Sequence variants of a minibinder against a Rhodobacterales restriction endonuclease

The target was a restriction endonuclease from Rhodobacterales, with the sequence: MVRILETDLYPPVKAHFEGLGYEVKAEVKDADVMAMRPDAPDEPPVIIELKTGFSLILLHQAIARQSITDQVYVAVPRWKGRAGWKTFKGNISICKRLGLGVISVNVAEGIVQVHNEPKPFKPRKNPKRKEATLKEFNGRDGDRNIGGTPGGGRHTAYRQDAEKCRAYLDEHGPSKGLVVAKKTGVERATLIMRSNHYGWFEKVSVGVYASKAQIK

The starting design was a 70-residue minibinder: GEDEKKQLEQLAQELLAIAAKSDKVTEEMFDKLMDALDKFEAVDVDSDEYDSLFDDLVEYIHEILETLNQ

Predicted complex (target, then binder):
Amino acid sequence: MVRILETDLYPPVKAHFEGLGYEVKAEVKDADVMAMRPDAPDEPPVIIELKTGFSLILLHQAIARQSITDQVYVAVPRWKGRAGWKTFKGNISICKRLGLGVISVNVAEGIVQVHNEPKPFKPRKNPKRKEATLKEFNGRDGDRNIGGTPGGGRHTAYRQDAEKCRAYLDEHGPSKGLVVAKKTGVERATLIMRSNHYGWFEKVSVGVYASKAQIK
Amino acid sequence: GEDEKKQLEQLAQELLAIAAKSDKVTEEMFDKLMDALDKFEAVDVDSDEYDSLFDDLVEYIHEILETLNQ
């Protein structure tokens, strides 16, 4: 069975926008598909990014197009079956919140379905972002990093909190998350140890965490 | 639902790996994404906080992806 190629998505997408009165071209600048109304050249273009599936790469490309126009769609092959539909719905939900329109392409039938229209992306004013910034400033345990240096190996407030949790477990052995939080002063101790982003922790039983050997 | 939660969590974890290697992503941006993902992973899909934490995580993802495009 031949897999659906990215190029298979273009003809149905082109036909759809041409049917709406657009002039459609492939590979204009960095955009996969660009559509413009010939009778309204001053209006922003429509950009459609084509991929064989939802991915971070697709979203990265689509978000880059939002700097050119608010009219950005992602187009992917139609889902298969009930499980495929559930995954597709979740991806629609994510794209809607990013301001991206979503198109599914039935390559075999040569048709498309538009699931939602694009909208300008407008981040909420969020007091939690302000609080998180202040918490980062206040949460540092001395001046381990001078200024904000990008790159690996740096010490963030998150990493410092994780180090405190690790040090406690190294000294006292397996402990309940609430105990670690209380003894270290790390309010988010249980969240950090459960998430285990650095691989430093192991859940040994319900609510109880232990330190693991460091992974490089 | 649970399906959308898994999809967003996976996207955020993939982005963390890319962001950790980038010199364009600040320490603050990286920490915010880590914290937002932790909170989102912990929340129940039926919680009153679910949609708010979803939106927070999406906003940090968008910010980091914009930064990587610069």
């Amino acid at each position: 069975m031949v897999r659906i190629l990215e190029t298979d998505l273009y003809p149905p997408v082109k036909a759809h926008f041409e049917g709406l009165g657009y002039e459609v071209k492939a590979e204009v600048k960095d955009a996969d598909v660009m559509a413009m109304r010939p009778d309204a050249p001053d209006e922003p273009p429509v950009i459609i990014e084509l991929k064989t599936g939802f991915s971070l790469i697709l979203l990265h490309q689509a978000i880059a197009r939002q700097s050119i126009t608010d009219q950005v769609y992602v187009a992917v092959p139609r889902w298969k079956g009930r499980a495929g539909w559930k995954t597709f719905k979740g991806n629609i939900s994510i794209c809607k919140r990013l301001g991206l329109g979503v198109i599914s392409v039935n390559v075999a039938e040569g048709i498309v379905q538009v699931h939602n229209e694009p909208k300008p992306f407008k981040p909420r004013k969020n007091p939690k972002r302000k609080e998180a910034t202040l918490k980062e400033f206040n949460g540092r345990d001395g001046d381990r990093n001078i200024g904000g240096t990008p790159g690996g190996g740096r010490h963030t407030a998150y990493r410092q909190d994780a180090e405190k949790c690790r040090a406690y477990l190294d000294e006292h052995g397996p402990s309940k998350g609430l105990v670690v939080a209380k003894k270290t002063g790390v309010e988010r101790a249980t969240l950090i140890m459960r998430s285990n982003h650095y691989g430093w922790f192991e859940k040994v039983s319900v609510g109880v965490y232990a330190s693991k050997a460091q992974i490089k | 639902g649970e399906d959308e939660k898994k999809q967003l969590e996976q996207l955020a974890q993939e982005l963390l790996a890319i962001a950790a290697k980038s010199d364009k992503v600040t320490e603050e941006m990286f920490d915010k994404l880590m914290d937002a993902l932790d909170k989102f992973e912990a929340v129940d899909v039926d919680s009153d906080e679910y949609d708010s934490l979803f939106d927070d995580l999406v906003e940090y993802i968008h910010e980091i992806l914009e930064t990587l495009n610069q």

All structures and binding outcomes were estimated computationally, and none was measured.

(1) Relative to the starting design, which served as the first template, p.Glu27Asp + p.Glu59Gln + p.Tyr60Gln produced far weaker predicted binding. In the template, Glu27 of helix 2 lay against target Arg154 and Thr156. In helix 3, Glu59 met target Pro123 and hydrogen-bonded to the Arg124 backbone, while Tyr60 rested on target Arg129. The variant could not be placed reliably, so its contacts were unknown, and no single mutation could be blamed.

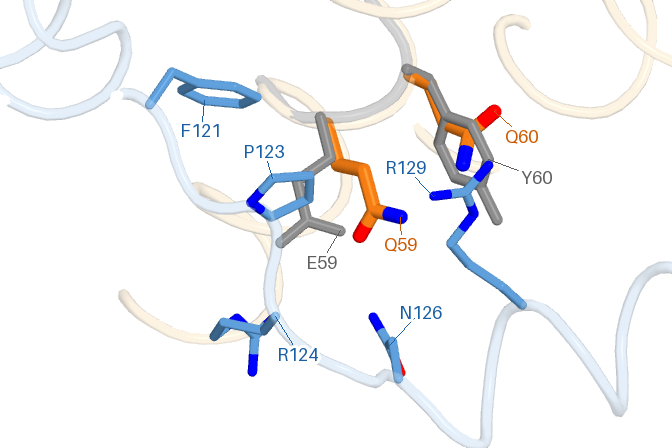
Binder mutations p.Glu59Gln + p.Tyr60Gln are overlaid on the template pose, with old side chains gray, new ones orange and target residues, including Pro123, Arg124 and Arg129, blue. Only one of the repeated predictions is pictured each time, with dashes for its possible hydrogen bonds; the discussion ignores those that don't recur across predictions.

(2) In terms of predicted binding, p.Met34Phe was a step backward from the template. Met34, in binder helix 2, had nestled against target Tyr158, His197 and Tyr198. No dependable pose emerged with phenylalanine. Although an aromatic ring might seem suited to such neighbours, it may have been too bulky and rigid for a space occupied by flexible methionine.

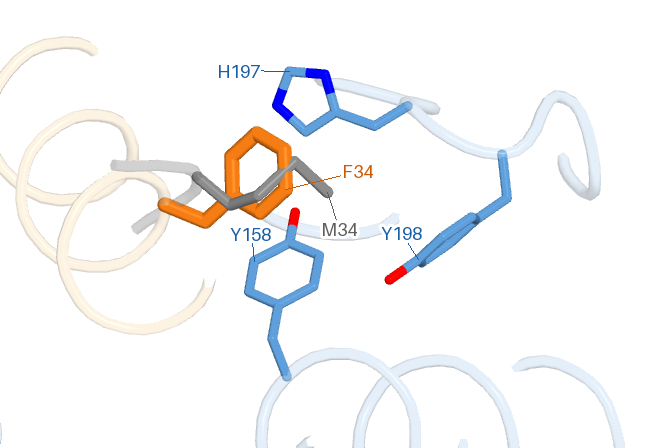
Binder p.Met34Phe is superimposed on the template pose beside target Tyr158, His197 and Tyr198.

(3) With p.Glu66Gln, the design was likely a far better binder, and it became the template. Both side chains at this helix 3 position only grazed target Ile63, so direct contacts did not explain the gain. One possibility was that a neutral amide cost less than a charged carboxylate to hold beside a hydrophobic surface.

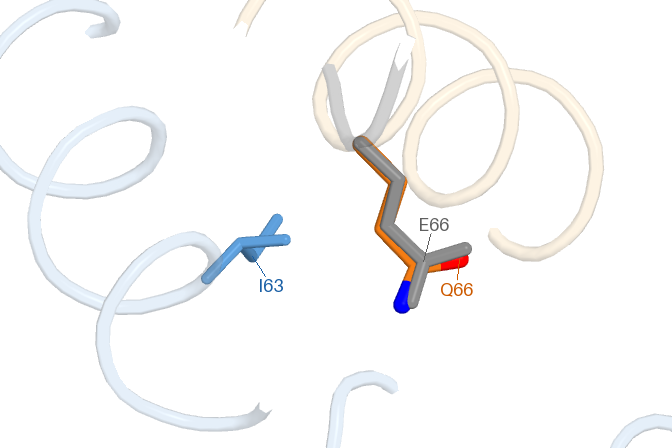
Binder p.Glu66Gln is shown next to target Ile63.

(4) What p.Ala20Leu + p.Asp38Ile + p.Asp56Pro produced was much weaker modelled binding. In a shifted pose, binder Leu20 reached target His155, Tyr158, His197 and Tyr198, whereas alanine had made no stable contact. Binder Ile38 lay against target Arg188 and Leu191 but lacked the aspartate's hydrogen bond to His197. Binder Pro56 gave up a salt bridge to target Arg124 and a hydrogen bond to Asn126, and may also have distorted helix 3. Other contacts, including that of binder Phe54 with target Ile94, disappeared too. The share of each mutation remained unresolved.

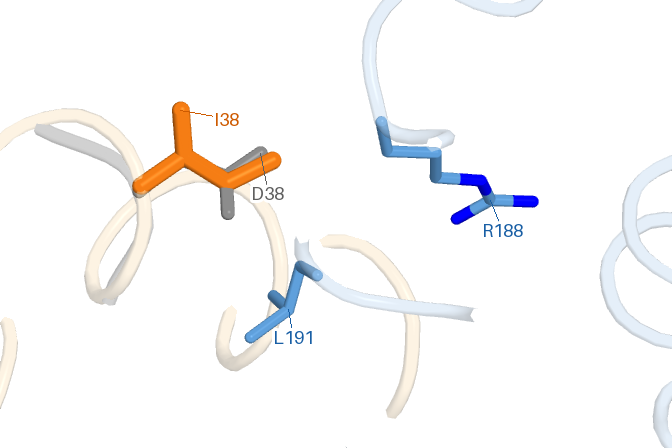
Binder p.Asp38Ile appears with target Arg188 and Leu191, the template being overlaid on the variant pose.

(5) In computed binding, p.Asp38Gly was a large step backward. Binder Asp38 had leaned on target Leu191 and hydrogen-bonded to His197, whereas glycine held no lasting contact. The pose moved, and binder Tyr60 left target Arg129. The loss probably reflected the missing polar side chain, perhaps compounded by glycine's tendency to loosen a helix.

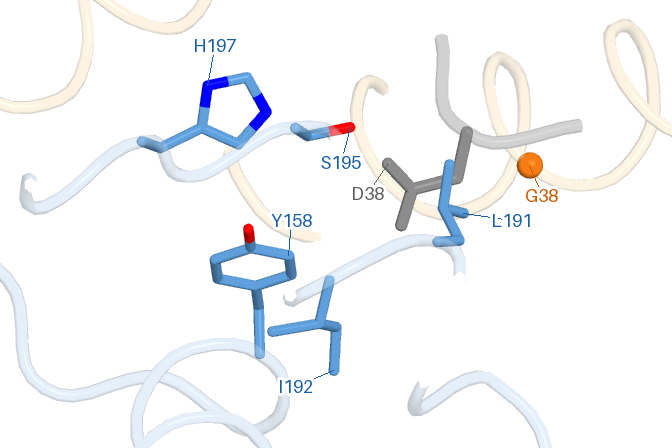
Binder p.Asp38Gly is shown among target Tyr158, Leu191, Ser195 and His197.

(6) A binder carrying p.Asp56Glu was likely on par with the template, which was retained. Binder Asp56 had formed a salt bridge with target Arg124 and a hydrogen bond with Asn126, but the longer glutamate merely brushed target Arg129. The pose shifted, and binder Glu59 also lost its bridge to Arg124. These particular interactions therefore appeared dispensable, as ion pairs competing with water often are.

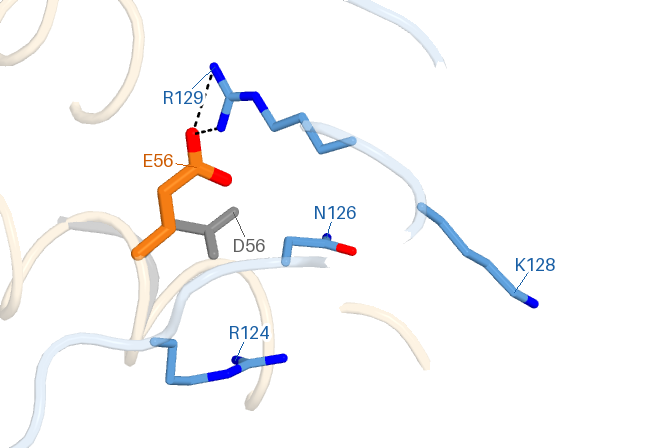
Binder p.Asp56Glu is drawn with target Arg124, Asn126, Lys128 and Arg129.

(7) The mutation p.Glu27Asn left predicted binding essentially unaltered and was not kept. In this template, binder Glu27 only skimmed target His155 and Thr156, and asparagine made similarly marginal contact with target Arg194. Binder Ser52, Asp56 and Glu59 lost polar links to target Arg124, Asn126 and Arg129, respectively, without evident cost. A charge at binder position 27 seemed unnecessary.

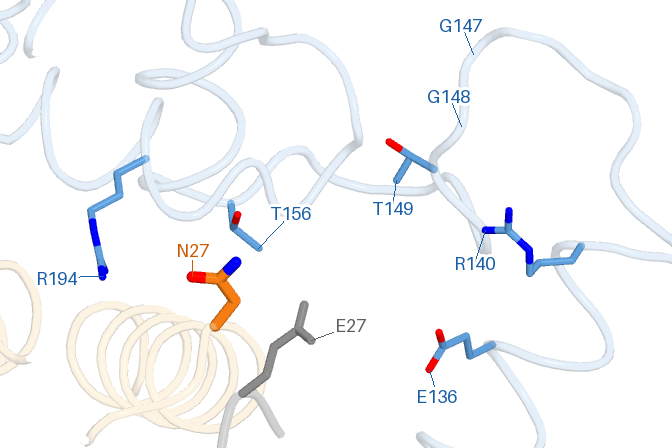
Binder p.Glu27Asn is shown with target residues including Glu136, Arg140, Thr156 and Arg194.

(8) In terms of expected binding, p.Glu27Leu + p.Met34Arg + p.Asp38Ile fell far behind the template. No trustworthy pose was obtained. These helix 2 mutations replaced both the methionine resting on target Tyr158 and His197 and the aspartate bonded to His197. They also made the helix more positive near target Arg154 and Arg188, a plausible source of repulsion, although the individual effects could not be separated.

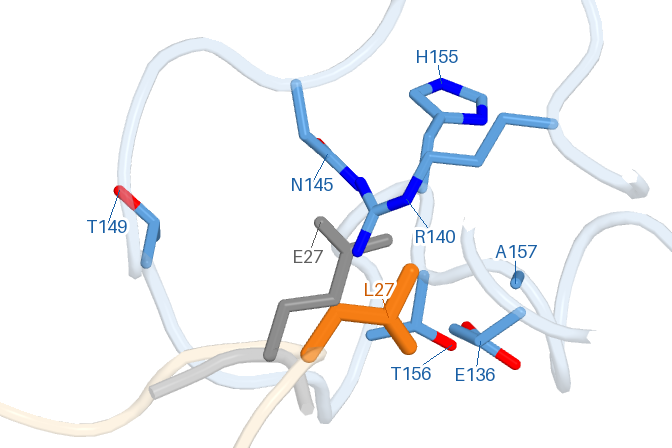
Binder p.Glu27Leu is laid over the template pose near target His155, Thr156 and Ala157.

(9) With p.Asp3Glu + p.Phe30Glu + p.Glu59Gln, the design was likely a better binder, and it became the new template. Binder residue 3 exchanged packing against target Lys86 for a hydrogen bond to Thr87. Binder Phe30 had lacked a stable partner, whereas Glu30 formed a salt bridge with target Arg154, which also gained hydrogen bonds to the binder backbone at Ser22 and Val25. Binder Gln59 lost the glutamate's bridges to target Arg124 and Arg129, but kept its contacts with Pro123 and the Arg124 backbone and added Phe121. The network around Arg154 was an attractive explanation, but no mutation was tested alone.

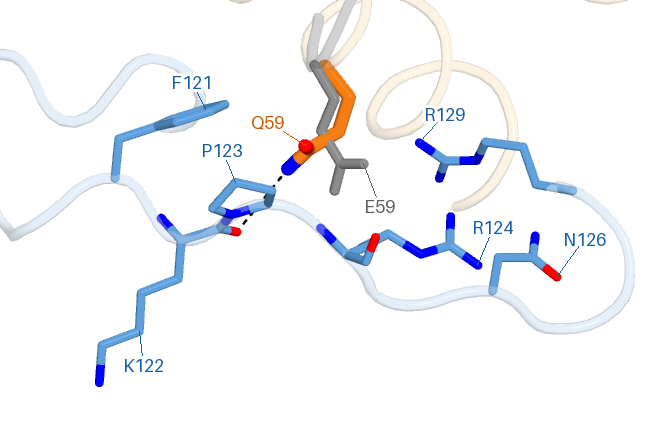
Binder p.Glu59Gln is shown beside target Phe121, Pro123, Arg124 and Arg129.

(10) What p.Glu4Tyr produced was far weaker computed binding. Glu4, early in binder helix 1, had sat against target Gly90 and hydrogen-bonded to Ser93. Tyrosine touched target Lys89 and Gly90 but did not preserve that bond, and binder Ser22 and Val25 lost their links to target Arg154. Added aromatic packing was apparently a poor substitute for a well-placed carboxylate.

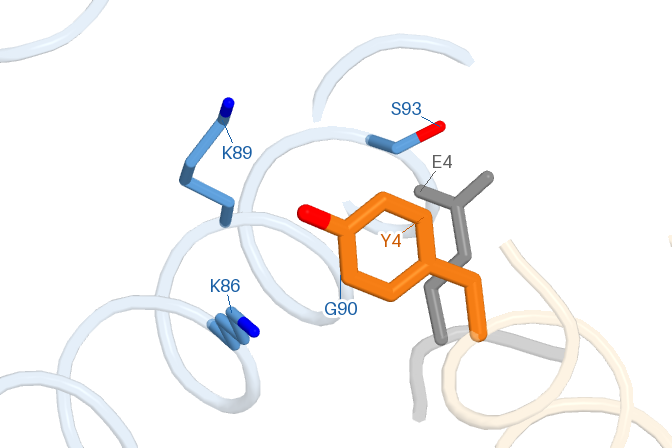
Binder p.Glu4Tyr is drawn with target Lys86, Lys89, Gly90 and Ser93.

(11) For predicted binding, p.Leu11Met was a step backward. In binder helix 1, methionine retained the leucine's contacts with target Leu56 and Leu59 and also reached Ile94. However, binder Glu3 lost its hydrogen bond to target Thr87, as did binder Ser22 and Val25 to target Arg154. Branched leucine may have seated the helix better on this hydrophobic patch than the longer, more mobile methionine.

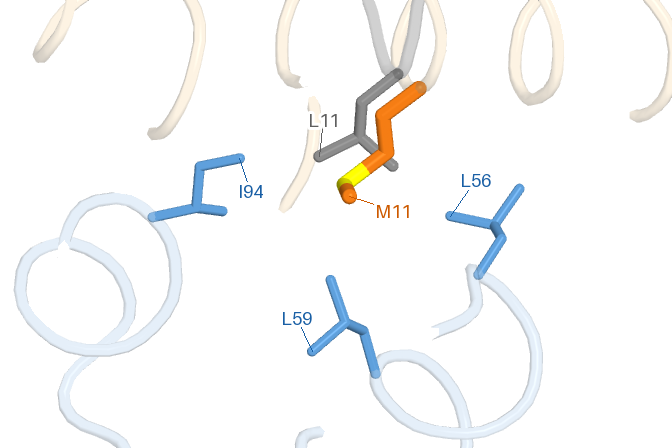
Binder p.Leu11Met is shown against target Leu56, Leu59 and Ile94.

(12) Carrying p.Leu16Ser + p.Glu27Ser + p.Asp31Phe, the design was likely a far poorer binder. In the template, Leu16 lay on target His197, and Glu27 on target His155 and Thr156. Binder Asp31, despite sitting near the like-charged target Glu136, hydrogen-bonded to the Tyr158 backbone and paired with Arg188. The variant had no reliable pose. Phenylalanine could not supply those polar interactions, nor serine the bulk of leucine, and either loss might have contributed.

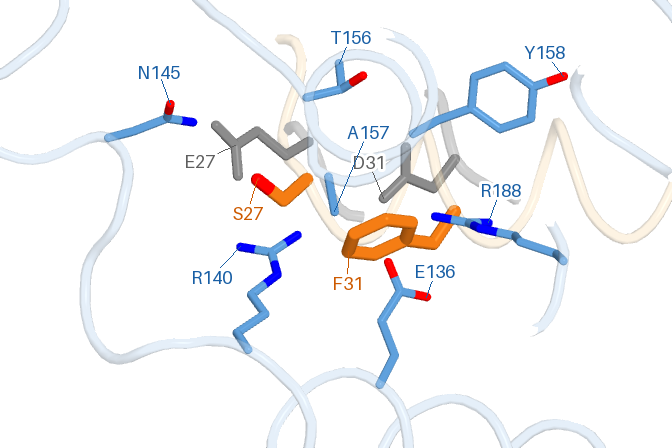
Binder p.Glu27Ser + p.Asp31Phe are overlaid on the template pose near target Glu136, Thr156, Tyr158 and Arg188.

(13) The mutation p.Gln59Leu produced weaker modelled binding. Binder Gln59 had fitted against target Phe121 and Pro123 while hydrogen-bonding to the Arg124 backbone, whereas leucine scarcely reached Phe121. New packing of binder Glu3 on target Lys86 and binder Asn69 on target His60 did not compensate. This target loop seemed to prefer a polar partner for its backbone, despite its hydrophobic side chains.

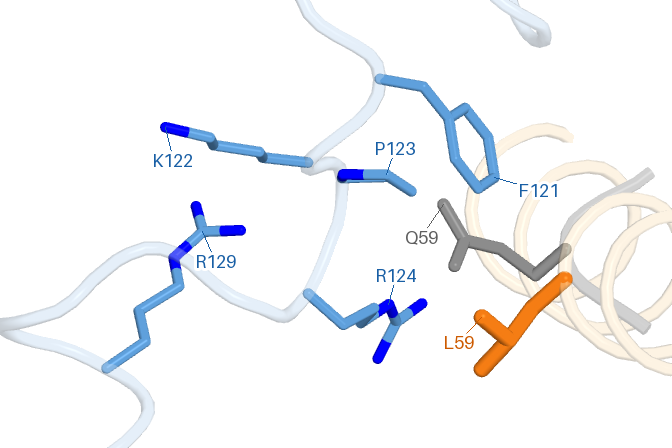
Binder p.Gln59Leu is shown with target Phe121, Pro123 and Arg124.

(14) In predicted binding, p.Glu3Asp + p.Glu30Leu + p.Met34Glu was neither a gain nor a loss, and the template stood. In a shifted pose, binder Asp3 returned to target Lys86, Leu30 had no steady partner, and the links from binder residues 22, 25 and 30 to target Arg154 vanished. Binder residue 34 left target Tyr158 and His197 for Gly207. The contacts did not explain this tolerance, which suggested that neither the Arg154 network nor methionine was indispensable.

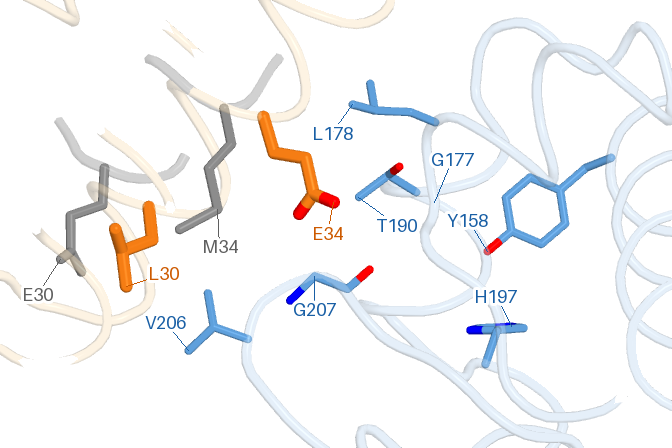
Binder p.Glu30Leu + p.Met34Glu are drawn with target residues including Tyr158, His197 and Gly207.

(15) With p.Leu16His, the design was likely a much poorer binder than the template. Leu16, in binder helix 1, had rested against target His197, and the variant could not be positioned with confidence. A polar imidazole may have disrupted either that contact or the packing of the binder's own helices. The result was consistent with variant 12, which had also made this position polar.

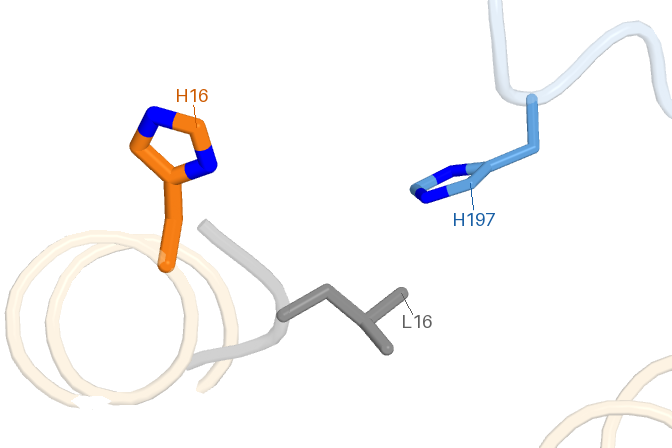
Binder p.Leu16His is superimposed on the template pose beside target His197.

(16) What p.Glu3Thr + p.Glu14Ser + p.Glu28Asn produced was essentially unchanged predicted binding, and the mutations were not adopted. Binder Thr3 lay against target Lys86 instead of bonding to Thr87. Binder residue 14 still only grazed target Leu56, and residue 28 lost a faint contact with target Thr133. All three positions appeared peripheral. The pose shifted and binder Ser22 and Val25 again released target Arg154, so that loss alone was unlikely to explain variants 10 and 11.

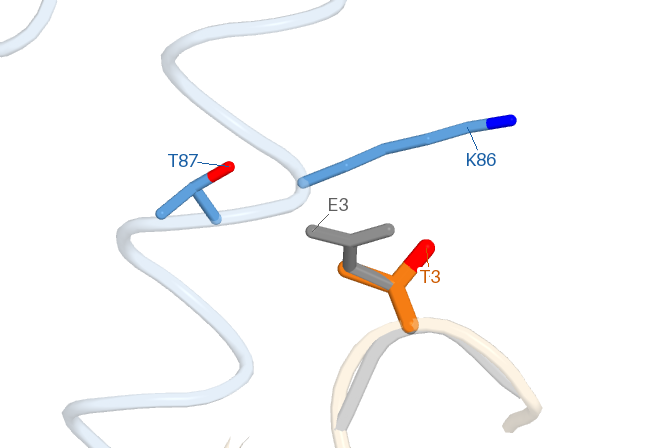
Binder p.Glu3Thr appears with target Lys86 and Thr87, the template being overlaid on the variant pose.

The best design overall was variant 9, which carried p.Asp3Glu + p.Phe30Glu + p.Glu59Gln + p.Glu66Gln. Its interface was modelled with confidence, and it was predicted to bind far better than the starting design. Its sequence was: GEEEKKQLEQLAQELLAIAAKSDKVTEEMEDKLMDALDKFEAVDVDSDEYDSLFDDLVQYIHEILQTLNQ

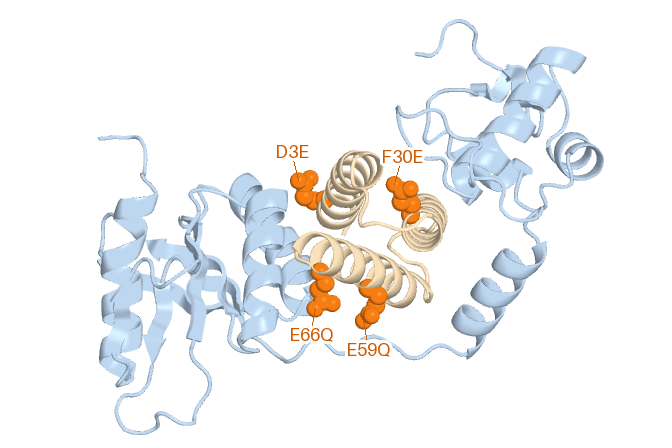
The final complex is shown with the target pale blue, the binder pale orange and the side chains that differ from the start as orange spheres.

Taken together, the predictions favored hydrophobic packing flanked by specific polar contacts. In the best design, binder Leu8, Leu11, Phe54, Val58, His62 and Leu65 covered a target surface including Leu56, Leu59, Ile63, Ile94 and Leu98. Only position 11 was varied among these, and leucine outperformed methionine. Acidic binder residues met target arginines, with Glu30 at Arg154, Asp31 at Arg188, and Asp51 and Asp55 at Arg97, although not every salt bridge appeared necessary.

The clearest predicted preferences in the binder came from single mutations: glutamate at 4 for target Ser93, leucine at 16 for target His197, aspartate at 38 for the polar groups around target Ser195 and His197, a hydrogen-bonding residue at 59 for the target Arg124 backbone, and glutamine rather than glutamate at 66. Binder positions 3, 14, 27, 28 and 56 tolerated some polar exchanges. The predictions argued against phenylalanine at 34, a polar residue at 16, and above all against giving up the hydrogen bonds at 4, 38 or 59, even for a side chain that offered more hydrophobic surface.